# Fitting a nanobody to a glutaredoxin domain-containing protein

This site on a glutaredoxin domain-containing protein poses a problem of mixed chemistry: proline, phenylalanine and methionine lie among acidic, basic and polar side chains. A binder must fit both kinds of surface while paying the cost of displacing water. Nothing here has been made or tested, and all structures and binding effects are computed.

Target sequence: MNFLIYGKNNCPFCEMAKQLLTQREKSFNYLTLNEDYSLDHVQDVITAKTGVPPRTFPQILVQKGDEDYVYVGGFDQLREYMAQIAE

Starting nanobody: ELQLVESGGGLVQAGGSLTVSCAASGFTFDDYLMGWSRQAPGKERELVAAILNEGLAYYADTVKGRFTISRDNAKNTLYLQMNSLKPEDTAMYYCAAYRRDPGEYDGDDETYWGQGTQVTVSG

Folding the sequences together gives this model.
Amino acid sequence: MNFLIYGKNNCPFCEMAKQLLTQREKSFNYLTLNEDYSLDHVQDVITAKTGVPPRTFPQILVQKGDEDYVYVGGFDQLREYMAQIAE
Amino acid sequence: ELQLVESGGGLVQAGGSLTVSCAASGFTFDDYLMGWSRQAPGKERELVAAILNEGLAYYADTVKGRFTISRDNAKNTLYLQMNSLKPEDTAMYYCAAYRRDPGEYDGDDETYWGQGTQVTVSG
């Protein structure tokens, strides 16, 4: 499984998301706002997945194998997701 | 009124130690991620460390193993213990409180900042 993180500079919750995934030995790609993607891009991606535009950073998705990305949410939702798969 | 007041900055020799503190008031301290950032003259502000109310902490690679962030939720106080200080650590150190709602993109208006405390490392 591989995670995708839409983050930004000077974002403590974004750094904590990367730290959590690193500590759990999970692979991820990290994208930085205005360096790797535009705000309009992430708004379109998340709205397509959830039906509503995102209001927080980070925005996190997960891919299992070659399947489509599934929306996880922000840092709190990532913590919950990681706790569930550890059971 | 929400206030963040840093203290404990000063002049210290390279290799020395210093603790800076941040007294918080006017908000529910436990509901915020608390952090320290620093800005040297002519440099961009950088995140140094952050800590959740339950104690989970993040450290920038440049300070890992030398700095320890902590918080006393009963006293509404944030700490940064800095050991093995280097001249490169010289900066204004700012306390910050972070809300989970981004509000407006690219803005810092959802983050509350103190006025800073100067740390100067000589040698």

Numbering runs sequentially along each chain, without an antibody scheme. The nanobody initially engages the target with all three binding loops (CDR1, CDR2 and CDR3) and its framework residue Leu47. Each candidate is built from, and compared with, the best design so far.

## Y58R + Y98E + P102W + G103W

Does Y58R + Y98E + P102W + G103W compromise binding relative to the start?

Prediction: Yes, severely. Originally, binder Tyr58 rests against target Glu15 and Met16, Tyr98 against target Pro12, and Pro102 against target Thr56, while Gly103 grazes target Arg55. Two new charges and two bulky rings leave no reliable pose, and no single replacement can be blamed.

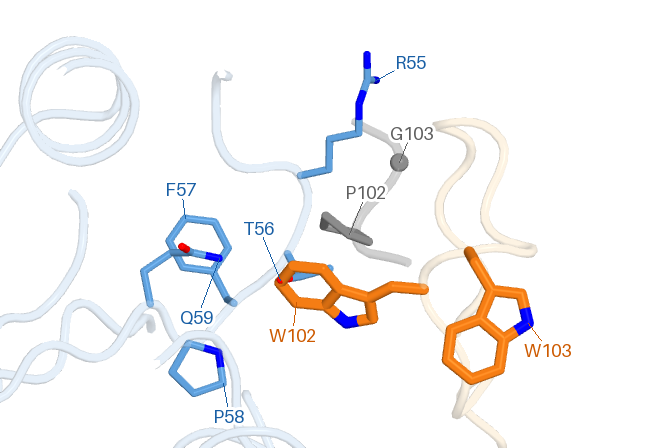
P102W and G103W overlaid on the earlier pose near target Arg55, Thr56 and Phe57, with old side chains gray, new ones orange and target residues blue. These views use one predicted model apiece and draw its polar contacts as dashes; the text follows the consensus of the predictions, so the two can differ.

## Y98R + P102S

Would Y98R + P102S make the binder better?

Prediction: Probably not; it looks far worse. CDR3 gives up the rings that meet target Pro12 and Thr56, and its placement becomes uncertain. Lost nonpolar contact or a more flexible loop could be responsible.

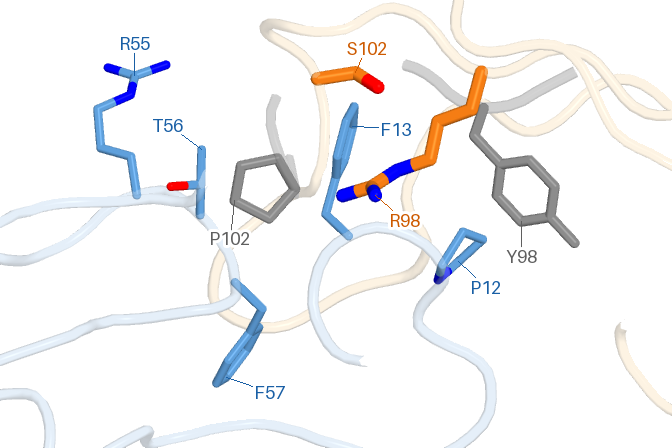
Y98R and P102S with target Pro12, Phe13 and Thr56.

## L52D + D101E

Weaker or stronger: the binder with L52D + D101E?

Prediction: Stronger. In CDR2, Leu52 lies against target Met16 and Phe75. Aspartate keeps the methionine contact and forms a salt bridge with target Arg79. Binder Asn53 also gains a hydrogen bond to that arginine, and binder Leu56 takes up the phenylalanine contact.

In CDR3, Asp101 brushes target Arg55 and Glu101 has no steady partner, so charge pairing at 52 is the likelier explanation, although it is not isolated. Both replacements are carried forward.

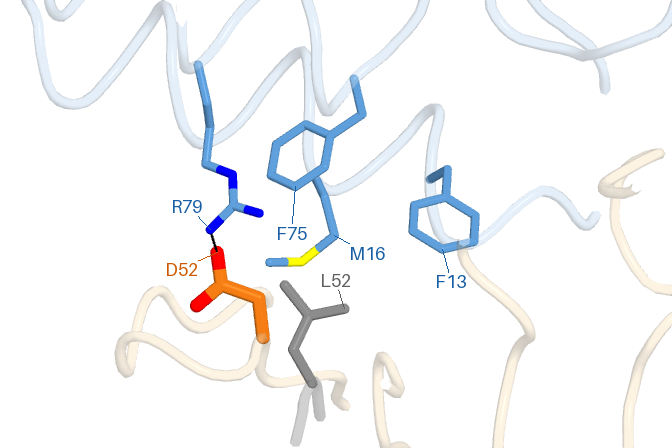
L52D with target Met16, Phe75 and Arg79.

## Y98D

Is the binder with Y98D better, worse or equivalent?

Prediction: Much worse. Tyr98 in CDR3 now covers target Pro12 and Phe13, and aspartate leaves no dependable pose. These nonpolar rings probably need a broad packing partner, which a short, strongly hydrated carboxylate cannot supply.

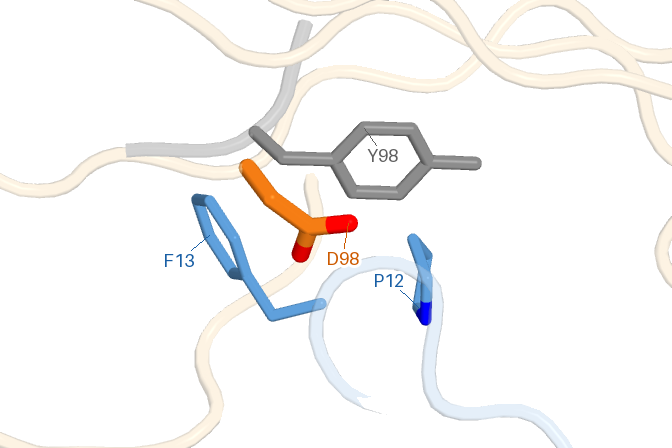
Y98D with target Pro12 and Phe13.

## L56E + A57L + R100L + Y105R

Does L56E + A57L + R100L + Y105R compromise binding?

Prediction: Yes, greatly. Beforehand, binder Leu56 nestles among target Met16, Gln19, Leu20, Gln23 and Phe75, and binder Arg100 meets target Phe13 and Asp76. Binder Ala57 and Tyr105 make only light contact. The candidate cannot be placed reliably. A charge in leucine's largely nonpolar niche is one possible cause among several.

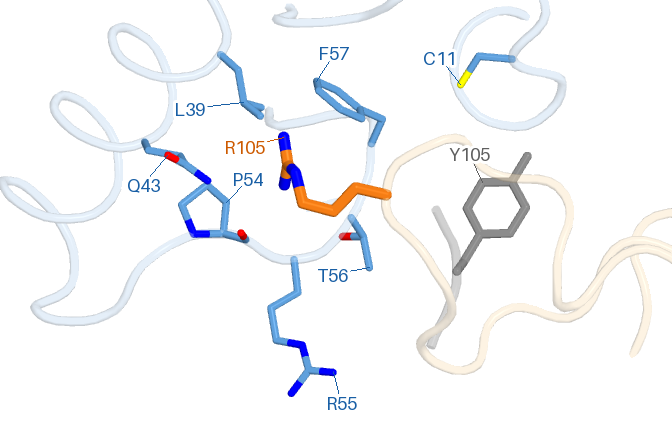
Y105R overlaid on the earlier pose near target Leu39, Arg55 and Phe57.

## Y105T

Would Y105T improve the binder?

Prediction: Probably not; it looks unchanged. In this design, Tyr105 of CDR3 only skims target Arg55, Thr56 and Phe57. Threonine still brushes the arginine, so there seems to be little to lose. Tyrosine stays.

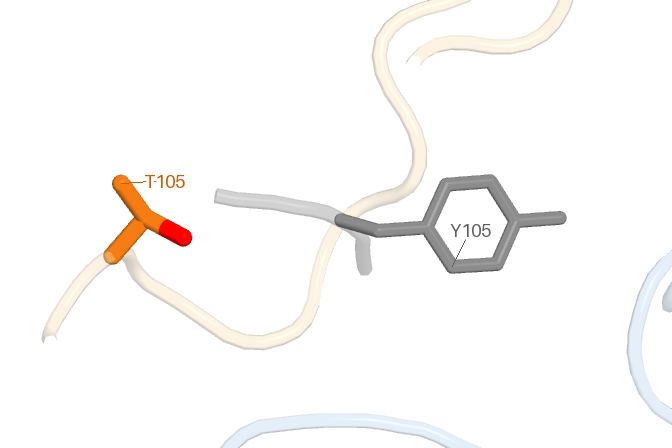
Y105T, with the old binder overlaid on the new pose.

## A57T + R100L

Is binding weaker or stronger with A57T + R100L?

Prediction: Neither. In CDR3, Arg100 leans on target Phe13 and forms a salt bridge with Asp76. Leucine loses the bridge but keeps the ring contact and adds target Thr56, perhaps an even trade. In CDR2, Thr57 grazes target Gln19 as alanine does, along with Met16. Neither replacement is kept.

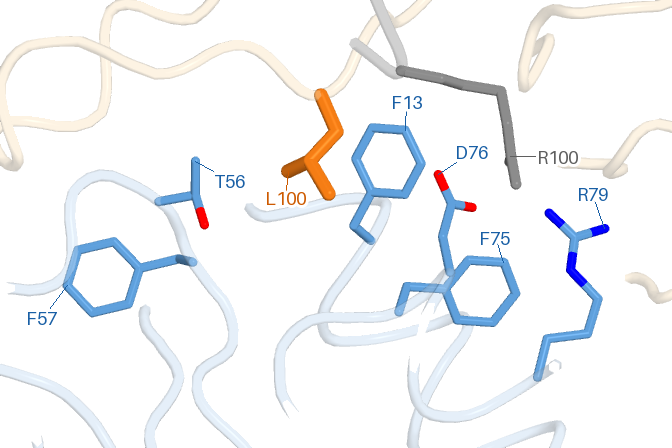
R100L with target Phe13, Thr56 and Asp76.

## A57Q + G103R + Y105K + D108E

Does A57Q + G103R + Y105K + D108E give a better, worse or equivalent binder?

Prediction: Equivalent. Binder Gln57 hydrogen-bonds to target Gln19 through its backbone, which needs no particular side chain. The CDR3 replacements lose only faint contacts with target Lys8 and the loop around Arg55, and their charges presumably remain in water. The set is not adopted.

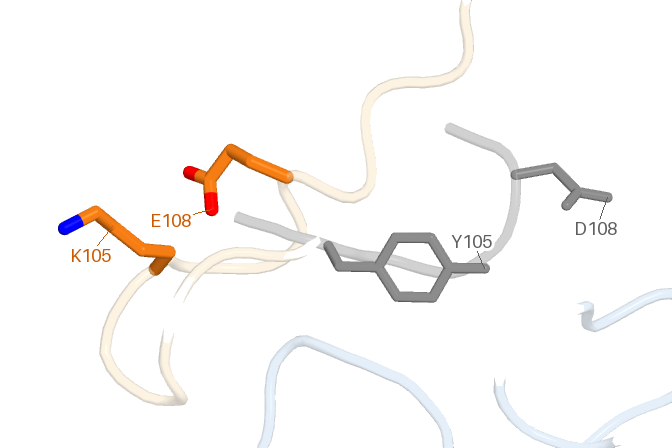
Y105K and D108E, with the old binder overlaid on the new pose.

## L33I

Does L33I compromise binding relative to the best design so far?

Prediction: Yes, by a large margin. Leu33 in CDR1 fits against target Pro12, Phe13 and Met16, whereas isoleucine reaches only the last two. The isomers are similarly hydrophobic, but isoleucine branches closer to the backbone, suggesting that exact shape matters here.

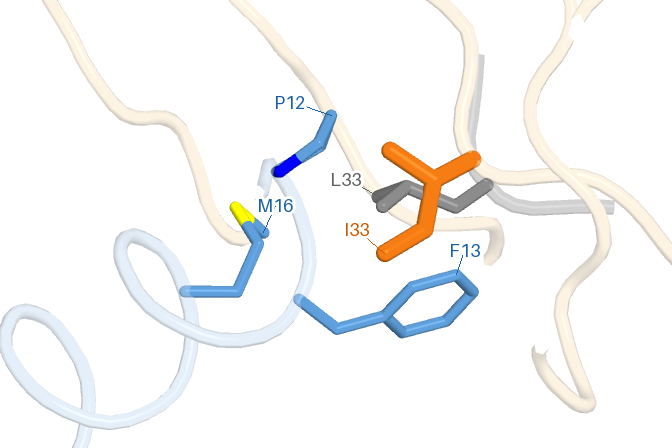
L33I with target Pro12, Phe13 and Met16.

## L33R + A57S

Would L33R + A57S make the binder better?

Prediction: Probably not; it looks much worse. No trustworthy pose emerges. Binder Ala57 has only a glancing contact with target Gln19, so the likelier cause is a long, charged arginine where Leu33 meets the target's nonpolar patch.

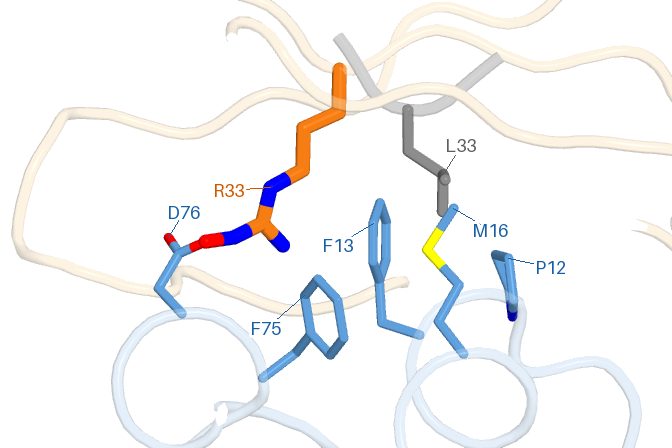
L33R with target Pro12, Phe13, Met16 and Phe75.

## A57R

Weaker or stronger: the binder with A57R?

Prediction: Neither. Alanine at this CDR2 position brushes target Gln19, and arginine adds only a light touch on Met16, consistent with a roomy edge of the interface. Binder Arg100 gains packing against target Asp76 without evident benefit. Alanine stays.

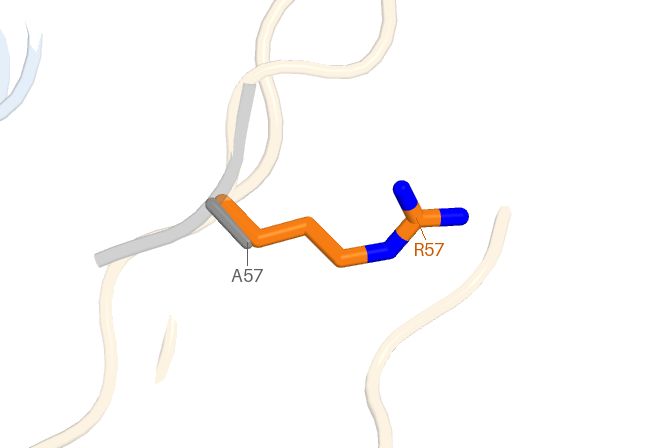
A57R on the binder.

## Y58A

Is the binder with Y58A better, worse or equivalent?

Prediction: Better. Tyr58 in CDR2 rests on target Glu15 alone, yet the smaller alanine meets Glu15, Met16 and Gln19. Binder Leu47 gains a backbone hydrogen bond to target Asn10 and contact with Glu15, while binder Ala50 reaches target Met16. Removing the ring may let the surfaces settle closer together. Y58A is carried forward.

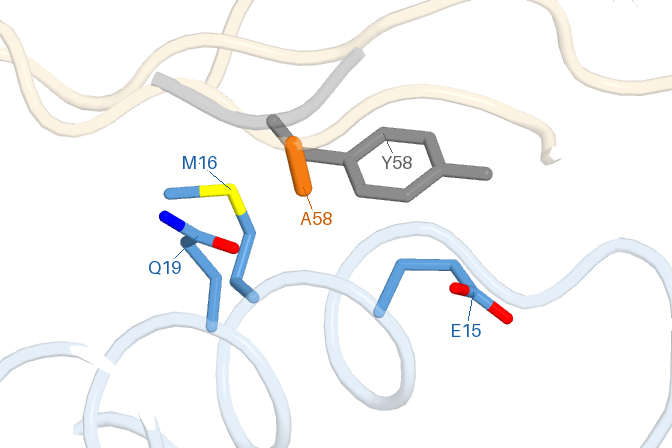
Y58A with target Glu15, Met16 and Gln19.

## Y105T + T111V

Does Y105T + T111V compromise binding?

Prediction: No, it roughly matches the best design so far. Binder Tyr105 now lies against target Leu39 and the loop from Pro54 to Phe57, with a backbone-to-backbone hydrogen bond to Arg55. Threonine merely grazes that arginine, and binder position 111 has no lasting contact either way. The contacts do not explain why so little changes. Neither replacement is kept.

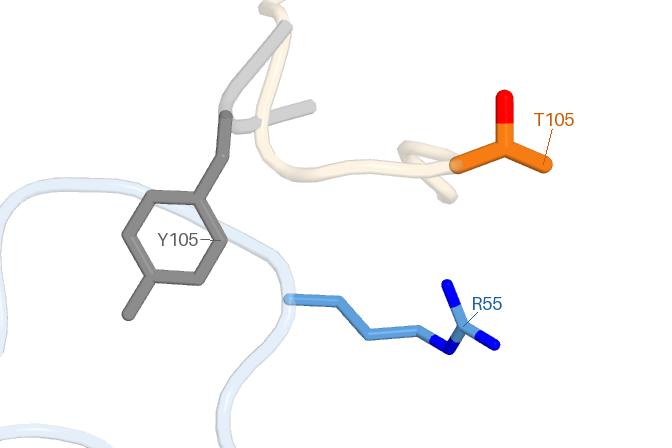
Y105T near target Arg55, with the old binder overlaid on the new pose.

## L56M + A58G + R100Q + Y105L

Would L56M + A58G + R100Q + Y105L improve the binder?

Prediction: Probably not; it looks worse. Binder Met56 adds contacts with target Gln23 and Phe75, and binder Leu105 keeps tyrosine's packing without its backbone hydrogen bond. Glycine at 58 loses most of alanine's contact.

Binder Gln100 trades the salt bridge with target Asp76 for contact with Phe13 and a hydrogen bond to the Phe57 backbone. Binder Glu54 also loses its bridge to target Arg79. The losses apparently outweigh the gains, but their shares cannot be separated.

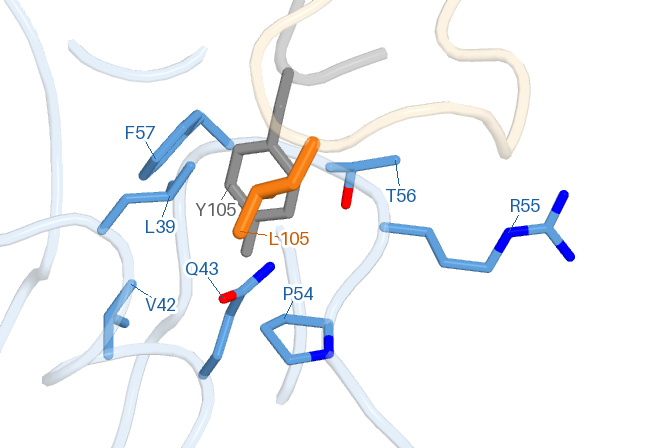
Y105L with target Leu39, Pro54, Arg55 and Phe57.

## D30S + A50L + N53D + E110N

Is binding weaker or stronger with D30S + A50L + N53D + E110N?

Prediction: Stronger. In CDR2, Leu50 spans target Pro12 and Met16, where alanine reaches only the methionine. Binder Asp53 turns a faint contact with target Arg79 into a salt bridge. Binder Leu56 gains target Gln23 and the binder's Ala57 backbone bonds to target Gln19, although framework Leu47 loses its contacts.

Binder positions 30 and 110 have no steady partners before or after, so fuller packing and charge pairing plausibly share the credit. All four replacements are carried forward.

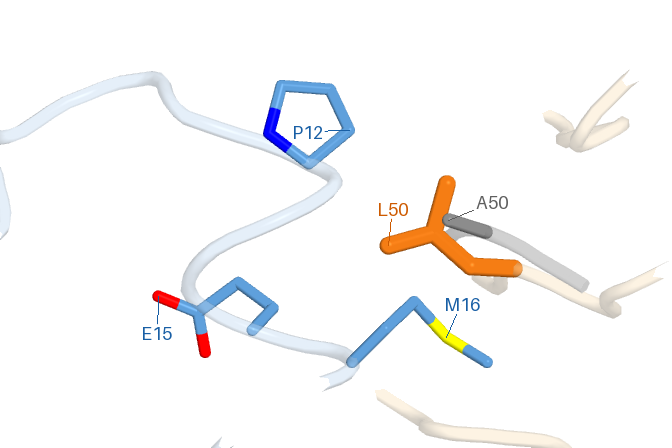
A50L with target Pro12, Glu15 and Met16.

## Y105L

Does Y105L give a better, worse or equivalent binder?

Prediction: Equivalent. Leucine keeps tyrosine's packing against target Leu39, Pro54, Arg55 and Phe57 and adds Gln43 and Thr56. Its backbone bonds to target Lys8 instead of Arg55, and binder Pro102 and Gly107 gain contacts too. The extra contacts bring no predicted advantage, so tyrosine stays.

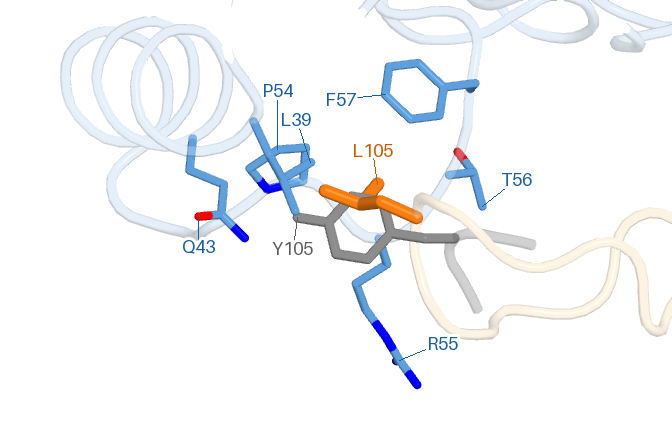
Y105L with target Leu39, Gln43 and the loop from Pro54 to Phe57.

## What does this target want from a binder?

The best design overall carries D30S + A50L + L52D + N53D + Y58A + D101E + E110N. It has a confidently modelled interface and is predicted to bind far better than the start.

Final sequence: ELQLVESGGGLVQAGGSLTVSCAASGFTFSDYLMGWSRQAPGKERELVALIDDEGLAAYADTVKGRFTISRDNAKNTLYLQMNSLKPEDTAMYYCAAYRREPGEYDGDDNTYWGQGTQVTVSG

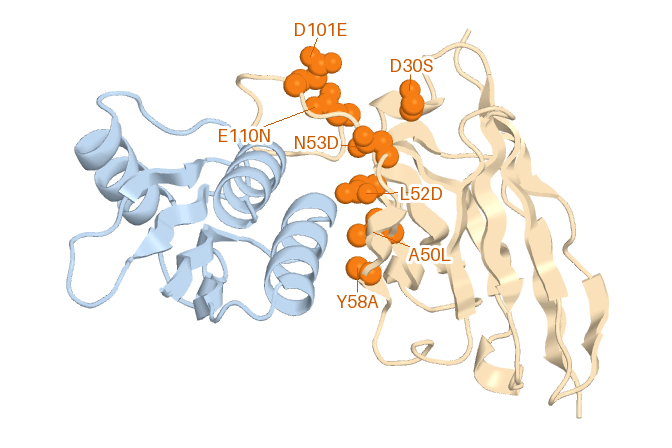
The final complex, with the target pale blue, the binder pale orange and side chains that differ from the start as orange spheres.

The predictions favor close nonpolar cover for target Pro12, Phe13 and Met16, supplied by binder Leu33, Tyr98 and Leu50, with Leu56 continuing along the target helix. They also favor acidic side chains around target Arg79, here binder Asp52, Asp53 and Glu54. Support for positions 50, 52 and 53 comes from combined replacements, whereas alanine at 58 outperforms tyrosine on its own.

Binder positions 57 and 105 accept varied side chains, and Arg100 can give way to leucine, at least alongside A57T. The predictions argue against placing a charge at binder position 33 or 98, against restoring the ring at 58, and against treating isoleucine as a safe substitute for Leu33.